User: The target is an anti-sigma factor antagonist from Actinospica, possibly one domain of it. Where does this 90-residue minibinder sit on it?

Target: MERTREACDEGRHSVTDQITPRLSVTAYEEASVPATVVVAKGDVDLASADHLRTLLLPAIEQGTTVLDLTGVEFCDSSGLRVLMEVDRKARADGASFRLAGPTAPVERLLGLTKAHEVLSVYPDVETALHA

Starting binder: HHHRRSRRLEKLKKKLKKALKRKLEEEGIDVSDDDLDEAVDEFFDLVKYVFRYRNGPPADEDDLVKAIEEFLDSMDVDEIIELVELFRRR

Folding the sequences together gives this model.
Amino acid sequence: MERTREACDEGRHSVTDQITPRLSVTAYEEASVPATVVVAKGDVDLASADHLRTLLLPAIEQGTTVLDLTGVEFCDSSGLRVLMEVDRKARADGASFRLAGPTAPVERLLGLTKAHEVLSVYPDVETALHA
Amino acid sequence: HHHRRSRRLEKLKKKLKKALKRKLEEEGIDVSDDDLDEAVDEFFDLVKYVFRYRNGPPADEDDLVKAIEEFLDSMDVDEIIELVELFRRR
């Protein structure tokens, strides 16, 4: 399954997730506090995890970053690896990385791996912004 | 004759796979050996990463084995299915 996606045309199909992704990732600057909100919608898996990483790492460099997970109904180990990598980078840089609004399946992944004990997880974006 | 410390990582993976396979068989759930191997490898790598993140490098592999054993002992069938599906798909 994953190999098929990698075998597509360069720049158009093997990375079509970056052009027309199954995961939509957008970012905005929050007006009320100095933070960047990154909004993810769709599935975070092997094909899309790099897309999420590409948006999160620059946001971390700017400061406090909140990842809005309310639109993410599926996240696998590839997605979790990205979250842990970004969190490690944030801590190394003295920045704050906060997860907001994980859906039940995402909360389950975090619980199964105990990642919820090390990642900063909040019930919604408003709470994460004022943490 | 045995270099136990040099082979602790492989014993840990084999123990995890055996425990997962036993649970799946008890519940009548059939998963290919290749899929189970992939799930075990990915799960092991992620649990090691989280453990190291929480506690720093482990003093030895016994700490990791104990944590994994406790985790597996607490699982029910729905958790096993979730684990296999989540870690099988990379």
């Amino acid at each position: 399954m994953e190999r098929t996606r990698e075998a597509c045309d360069e720049g158009r199909h093997s990375v079509t997730d970056q052009i027309t992704p199954r995961l939509s990732v957008t970012a905005y600057e929050e007006a009320s506090v100095p933070a960047t909100v990154v909004v993810a919608k769709g599935d975070v898996d092997l094909a899309s995890a790099d897309h999420l990483r590409t948006l999160l790492l620059p946001a971390i460099e700017q400061g406090t970053t909140v990842l809005d997970l309310t639109g993410v109904e599926f996240c696998d180990s590839s997605g979790l690896r990205v979250l842990m990598e970004v969190d490690r980078k944030a801590r190394a840089d003295g920045a704050s990385f906060r997860l907001a609004g994980p859906t039940a399946p995402v909360e389950r992944l975090l619980g199964l791996t105990k990642a919820h004990e090390v990642l900063s997880v909040y019930p919604d974006v408003e709470t994460a912004l004022h943490a | 004759h045995h270099h136990r410390r040099s082979r602790r990582l492989e014993k840990l993976k084999k123990k995890l796979k055996k425990a997962l396979k036993r649970k799946l068989e008890e519940e009548g759930i059939d998963v290919s050996d290749d899929d189970l191997d992939e799930a075990v490898d990915e799960f092991f790598d992620l649990v090691k990463y989280v453990f190291r993140y929480r506690n720093g490098p482990p003093a030895d592999e016994d700490d990791l084995v104990k944590a994994i054993e406790e985790f597996l002992d607490s699982m029910d069938v729905d958790e096993i299915i979730e684990l296999v599906e989540l870690f099988r798909r990379r």

Expert: On a mostly helical site, where the target's nonpolar Leu80, Met84, Leu109 and Leu112 lie among charged Arg81, Arg108, Lys114 and Glu117. All structures and binding effects here are computed, with no experimental test.

User: Each candidate puts replacements into the reference, the best binder so far; the residues they touch are the target's. Leu46 touches Ser77, Leu80 and Arg81, Tyr49 touches Met84, and Tyr53 hydrogen-bonds to Asp87 and Arg91. Is predicted binding lower or higher after L46F/Y49F/Y53E?

Expert: Neither, so the reference stays. Both phenylalanines find packing, while Glu53 trades the tyrosine's hydrogen bonds for a salt bridge to Arg88. Gains and losses may cancel.

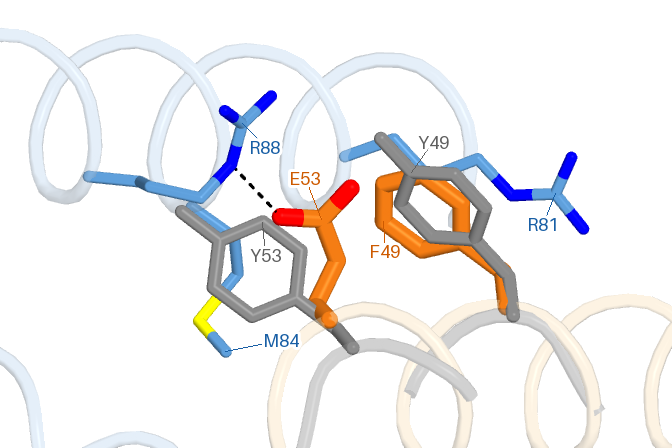
Y53E and Y49F near target Arg81, Met84 and Arg88, with old side chains overlaid in gray, new ones orange and target residues blue. Here and below, any dashes link polar atoms that lie close in one sampled model; some don't hold up in repeat predictions, and the text doesn't count them.

User: Besides Leu46, the binder's second helix carries Arg54, which pairs with Glu117. True or false: L46I/R54K would boost predicted affinity.

Expert: True, and this becomes the reference. Ile46 exchanges Arg81 for Thr113, while Lys54 keeps the salt bridge. Isoleucine may fit better, though neither replacement is isolated.

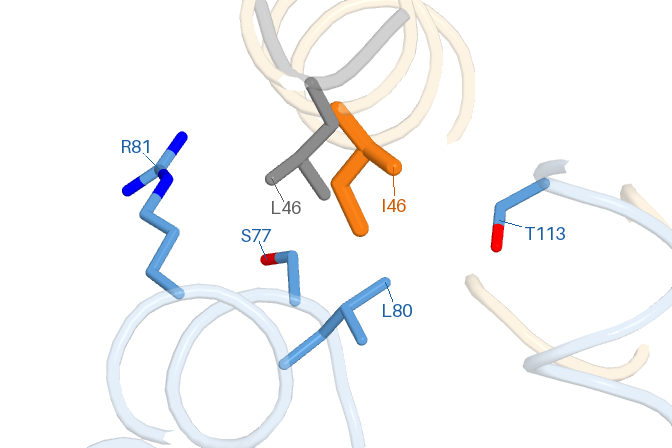
L46I near target Ser77, Leu80, Arg81 and Thr113.

User: Binder Ile46 and Phe87 both touch Thr113, and Glu82 pairs with Arg108. Is I46F/E82D/F87L a tighter or looser binder?

Expert: Looser, by prediction. No reliable pose emerges, so contacts cannot explain it.

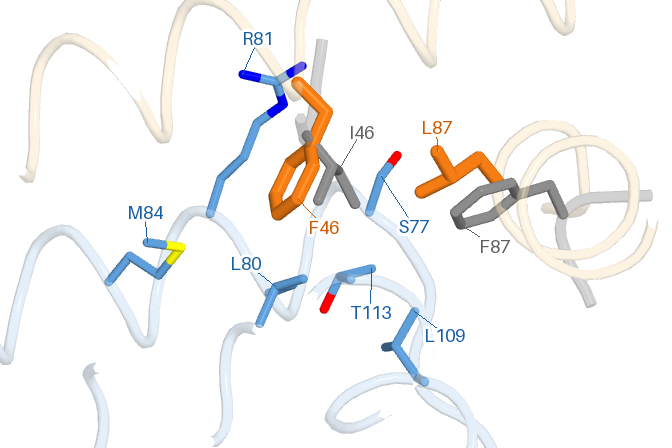
I46F and F87L near target Ser77, Leu80, Leu109 and Thr113.

User: Glu79, in a binder loop, pairs with Arg108 and touches Leu112. Does E79D hurt binding?

Expert: No, modelled binding is essentially unchanged, and the reference stays. The shorter acid reaches both partners, which probably explains the tie.

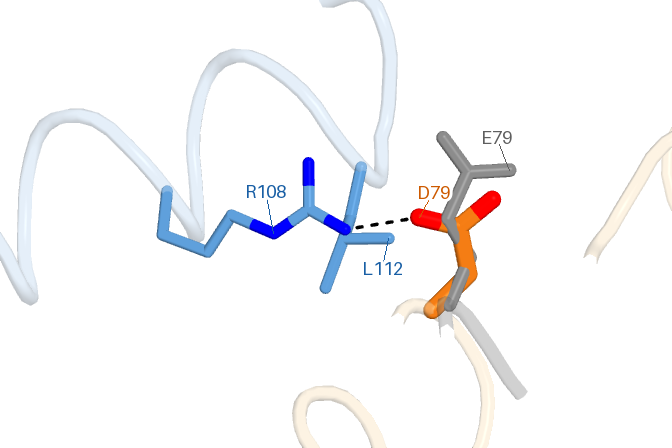
E79D near target Arg108 and Leu112.

User: Binder Phe87 rests against Leu109 and Thr113. Does F87L alone sacrifice binding strength?

Expert: No, predicted strength is preserved, though the replacement is not kept. Leucine only grazes Leu109 and target residues 74 to 76, suggesting the ring is dispensable here.

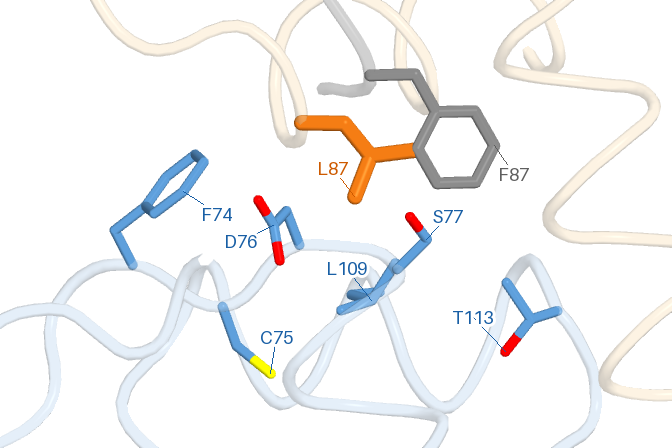
F87L near target Phe74, Leu109 and Thr113.

User: Asp45 forms a salt bridge with Arg81, as Glu82 does with Arg108. Is binding lower or higher after D45Q/E82Y?

Expert: Lower in the prediction, with no dependable pose. Removing acids that face target arginines is a plausible cause.

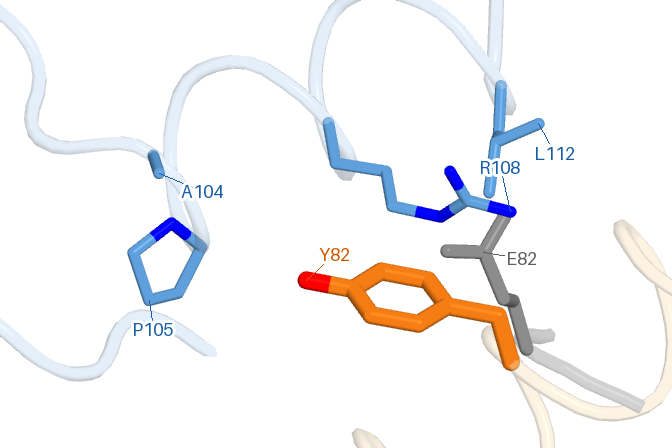
E82Y near target Ala104, Pro105, Arg108 and Leu112.

User: Ile46 contacts Ser77, Leu80 and Thr113, and Val50 contacts Met84 and Lys114. True or false: I46V/V50A would boost affinity.

Expert: False; expected affinity goes down. The binder's placement is uncertain, but shrinking both side chains may leave the interface underfilled.

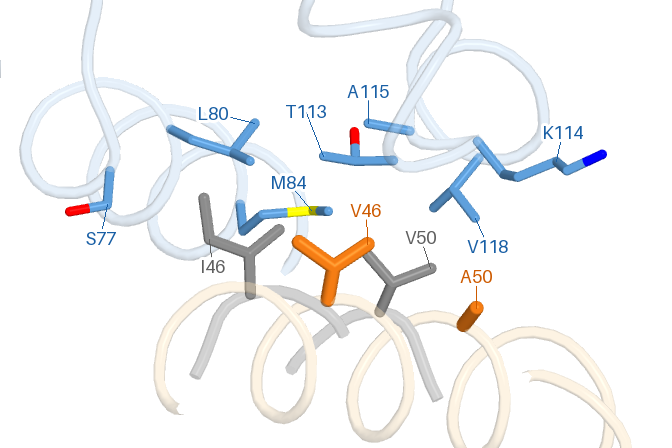
I46V and V50A near target Leu80, Met84, Thr113 and Lys114.

User: Binder Glu69 has no stable contact, Phe71 covers Leu112 through Lys114, and Glu82 pairs with Arg108. Is E69R/F71V/E82D tighter or looser?

Expert: Predicted tighter, making it the reference. Arg69 has no steady partner, Val71 retains only Lys114, and Asp82 keeps the bridge. Binder Met75 now reaches Leu112, so repacking may contribute, but no single replacement can be credited.

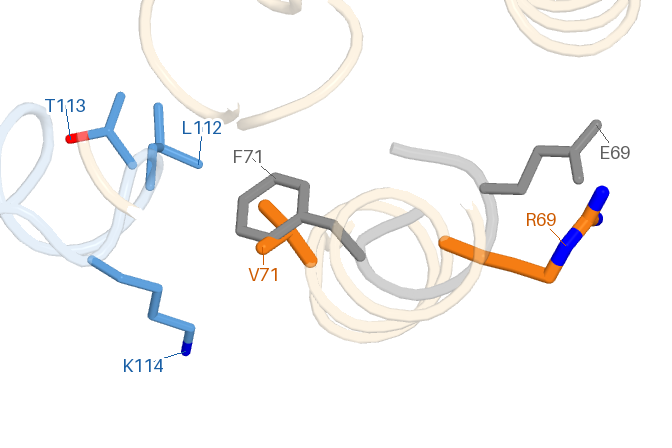
F71V and E69R, with target Leu112, Thr113 and Lys114.

User: Tyr49 lies against Met84, and Glu79 now touches only Leu112. Does Y49D/E79D hurt binding?

Expert: No, it is predicted to help, and both carry forward. Asp49 bridges to Arg81 and Asp79 to Arg108. Matching these positive charges probably outweighs the lost tyrosine packing.

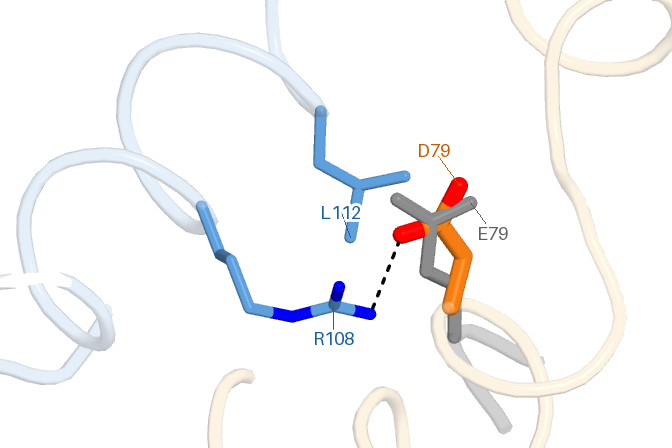
E79D beside target Arg108 and Leu112.

User: In the binder, Asp49 pairs with Arg81, Asp76 grazes Arg108, and Phe87 touches Ser77, Leu109, Leu112 and Thr113. Does D49Y/D76G/F87M sacrifice strength?

Expert: Yes, computed strength falls. Tyr49 returns to Met84, Gly76 has no lasting contact, and Met87 keeps only Ser77. The lost bridge and thinner packing could both matter.

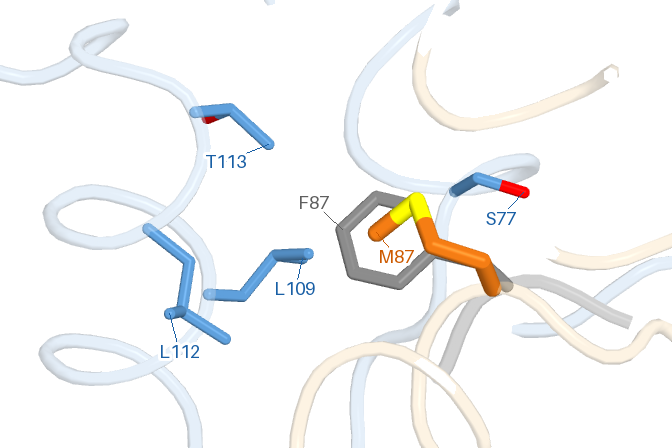
F87M near target Ser77, Leu109, Leu112 and Thr113.

User: Met75 touches Leu112, while binder Leu83 has no regular partner. Is binding lower or higher after M75K/L83I?

Expert: Lower, as modelled. Both new side chains touch Leu112, while binder Asp79 loses it. A lysine against that nonpolar residue may be unfavorable.

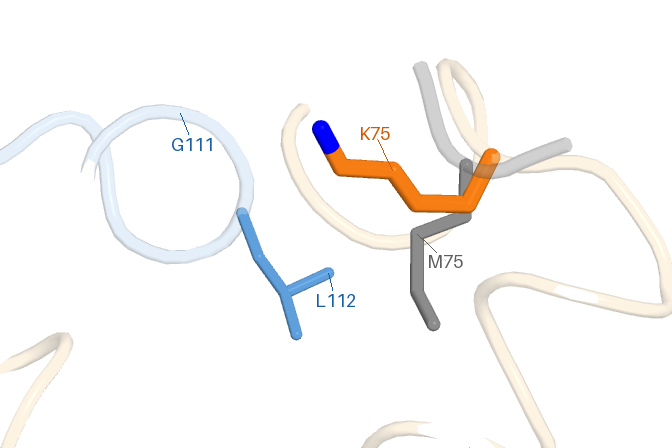
M75K near target Gly111 and Leu112.

User: Binder Phe43 touches Leu112, Ile46 touches Ser77, Arg81 and Thr113, and Asp60 has no steady partner. True or false: F43Y/I46M/D60P would boost affinity.

Expert: False; predicted affinity stays level, and the reference stands. Tyr43 hydrogen-bonds to the Leu112 backbone, Met46 reaches Leu80 and Leu109, and Pro60 adds no contact. Binder Glu42 loses its bridge to Arg81, perhaps offsetting the gains.

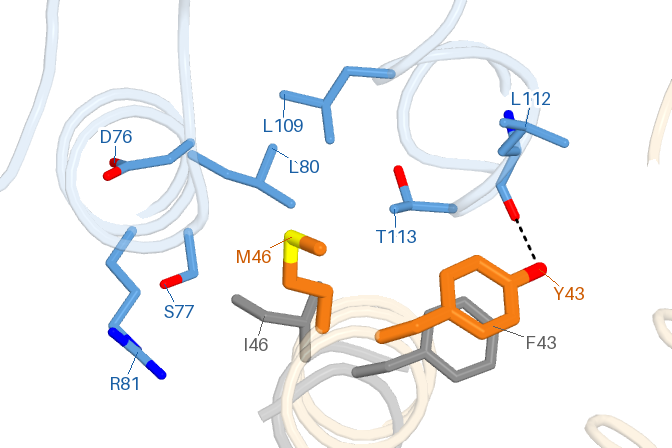
I46M and F43Y near target Leu80, Arg81, Leu109 and Leu112.

User: Binder Leu86 touches Phe74 and shares a backbone hydrogen bond with Ser77. With Phe43 and Leu83 as before, is F43Y/L83I/L86V tighter or looser?

Expert: Tighter in the prediction, and it becomes the reference. Tyr43 again bonds to the Leu112 backbone, Ile83 brushes that leucine, and Val86 settles against Leu109 and Leu112. The hydrogen bond and nonpolar packing may both contribute.

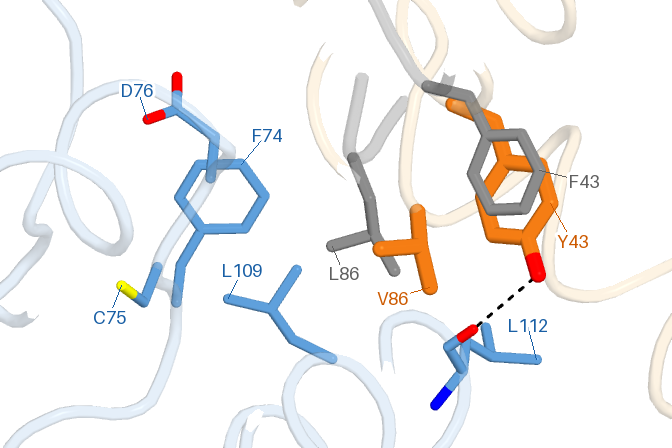
L86V and F43Y near target Phe74, Leu109 and Leu112.

User: Glu42 hydrogen-bonds to Ser77 and pairs with Arg81. Does E42W hurt binding?

Expert: Yes, predicted binding suffers greatly. Trp42 touches Leu109 instead, and binder Ile46 loses Leu80 and Arg81. A bulky ring apparently cannot stand in for this polar anchor.

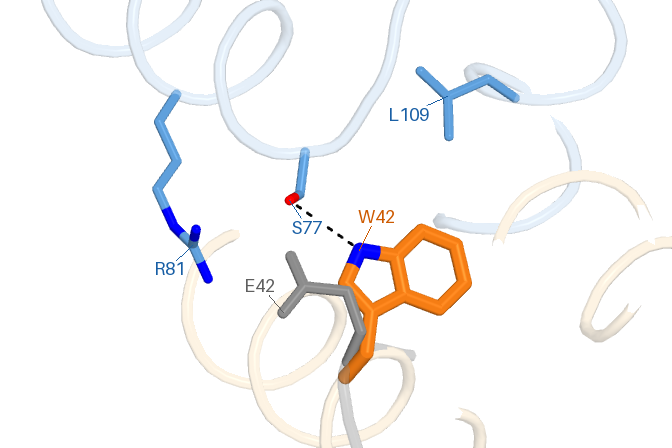
E42W near target Ser77, Arg81 and Leu109.

User: Tyr43 bonds to Leu112, Val47 skims Leu112 and Thr113, and Lys54 pairs with Glu117. Does Y43H/V47I/K54L sacrifice strength?

Expert: Yes, the computed loss is large. His43 touches Leu112 without the hydrogen bond, Ile47 has no stable contact, and Leu54 touches Val118 but cannot form a salt bridge. The missing polar links are likely causes.

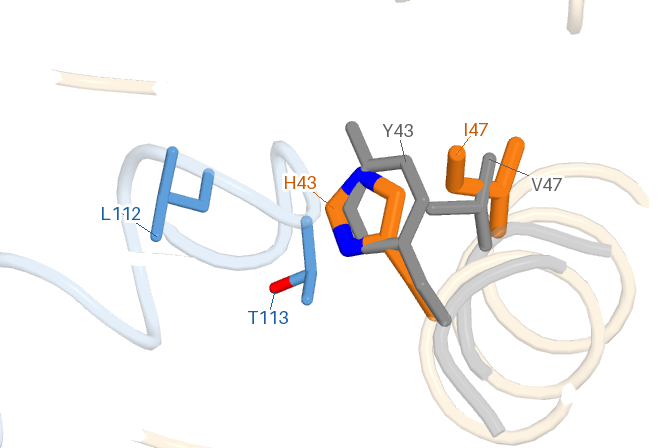
Y43H and V47I near target Leu112 and Thr113.

User: Asp82 pairs with Arg108. Is binding lower or higher after D82Q?

Expert: Predicted lower. Gln82 hydrogen-bonds to the Pro105 backbone but gives up the salt bridge, and binder Val86 loses Leu109 and Leu112. The charge may help seat the binder's fourth helix.

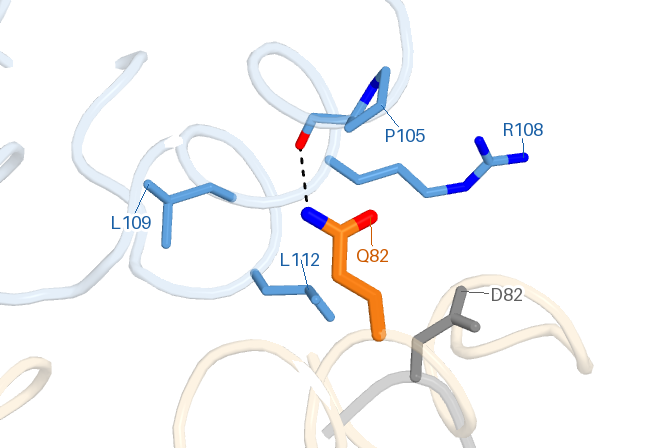
D82Q near target Pro105, Arg108, Leu109 and Leu112.

User: Met75 now only brushes Leu112. True or false: M75K would boost affinity.

Expert: True, expected affinity rises, and this becomes the reference. Lys75 has no steady contact, but binder Ser74 and Asp76 gain contacts with Lys114. Unlike in the earlier candidate, the lysine stays off Leu112, which may let the loop settle better.

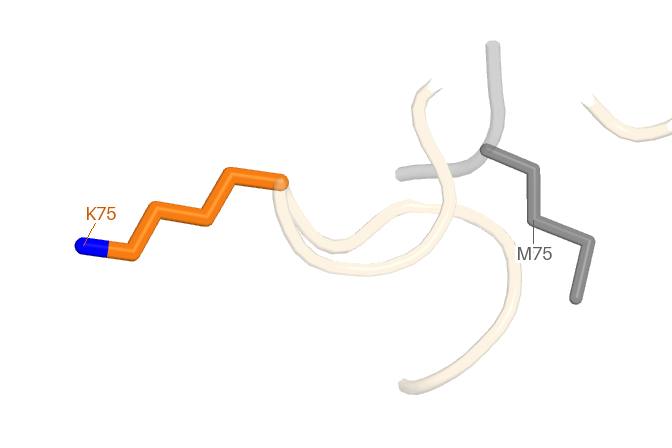
M75K, with the old binder overlaid on the new pose and no target residue near enough to draw.

User: Pro57, in a binder loop, makes no consistent target contact. Is P57D tighter or looser?

Expert: Far looser, by prediction. Asp57 has no partner either, but target Lys114 shifts from binder Val71 and Ser74 to Val50, Phe51 and Ala67. Proline's rigidity may hold the loop in shape, though the evidence is indirect.

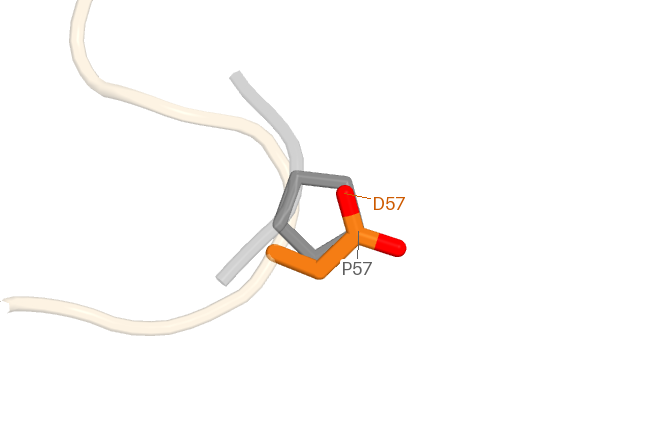
P57D, with no target residue near enough to draw.

User: Which design is best overall?

Expert: The reference produced by M75K alone, which has a confidently modelled interface and is predicted to bind far better than the start. It carries F43Y/L46I/Y49D/R54K/E69R/F71V/M75K/E79D/E82D/L83I/L86V.

Final binder: HHHRRSRRLEKLKKKLKKALKRKLEEEGIDVSDDDLDEAVDEYFDIVKDVFRYKNGPPADEDDLVKAIREVLDSKDVDDIIDIVEVFRRR

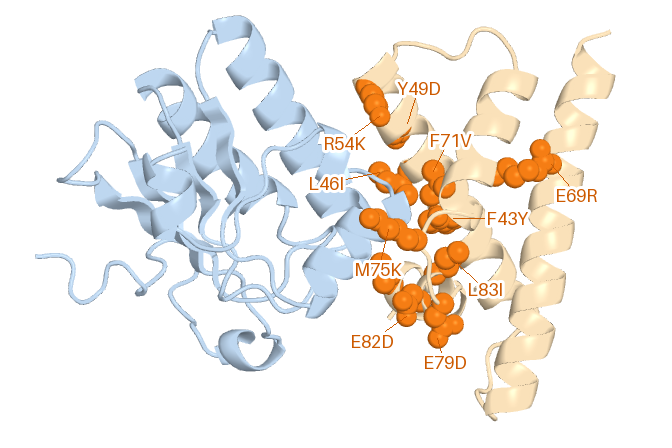
The final complex, with the target pale blue, the binder pale orange and side chains that differ from the start as orange spheres.

User: What does this target want from a binder?

Expert: The predictions favor acids facing its arginines: binder Glu42 and Asp49 at Arg81, and Asp82 at Arg108. Single replacements support positions 42 and 82 most directly. They also favor nonpolar binder residues at 46 and 50 against Leu80 and Met84, and at 86 and 87 against Leu109 and Leu112. Binder Tyr43 bonds to the Leu112 backbone and Lys54 pairs with Glu117, though the evidence for both comes from combined replacements. Binder Tyr53 makes broad contacts but may be replaceable.

The predictions argue against removing the acids at binder positions 42 and 82, shrinking 46 and 50 together, or swapping Pro57 for aspartate. Loop choices such as binder Lys75 appear to depend on their neighbors.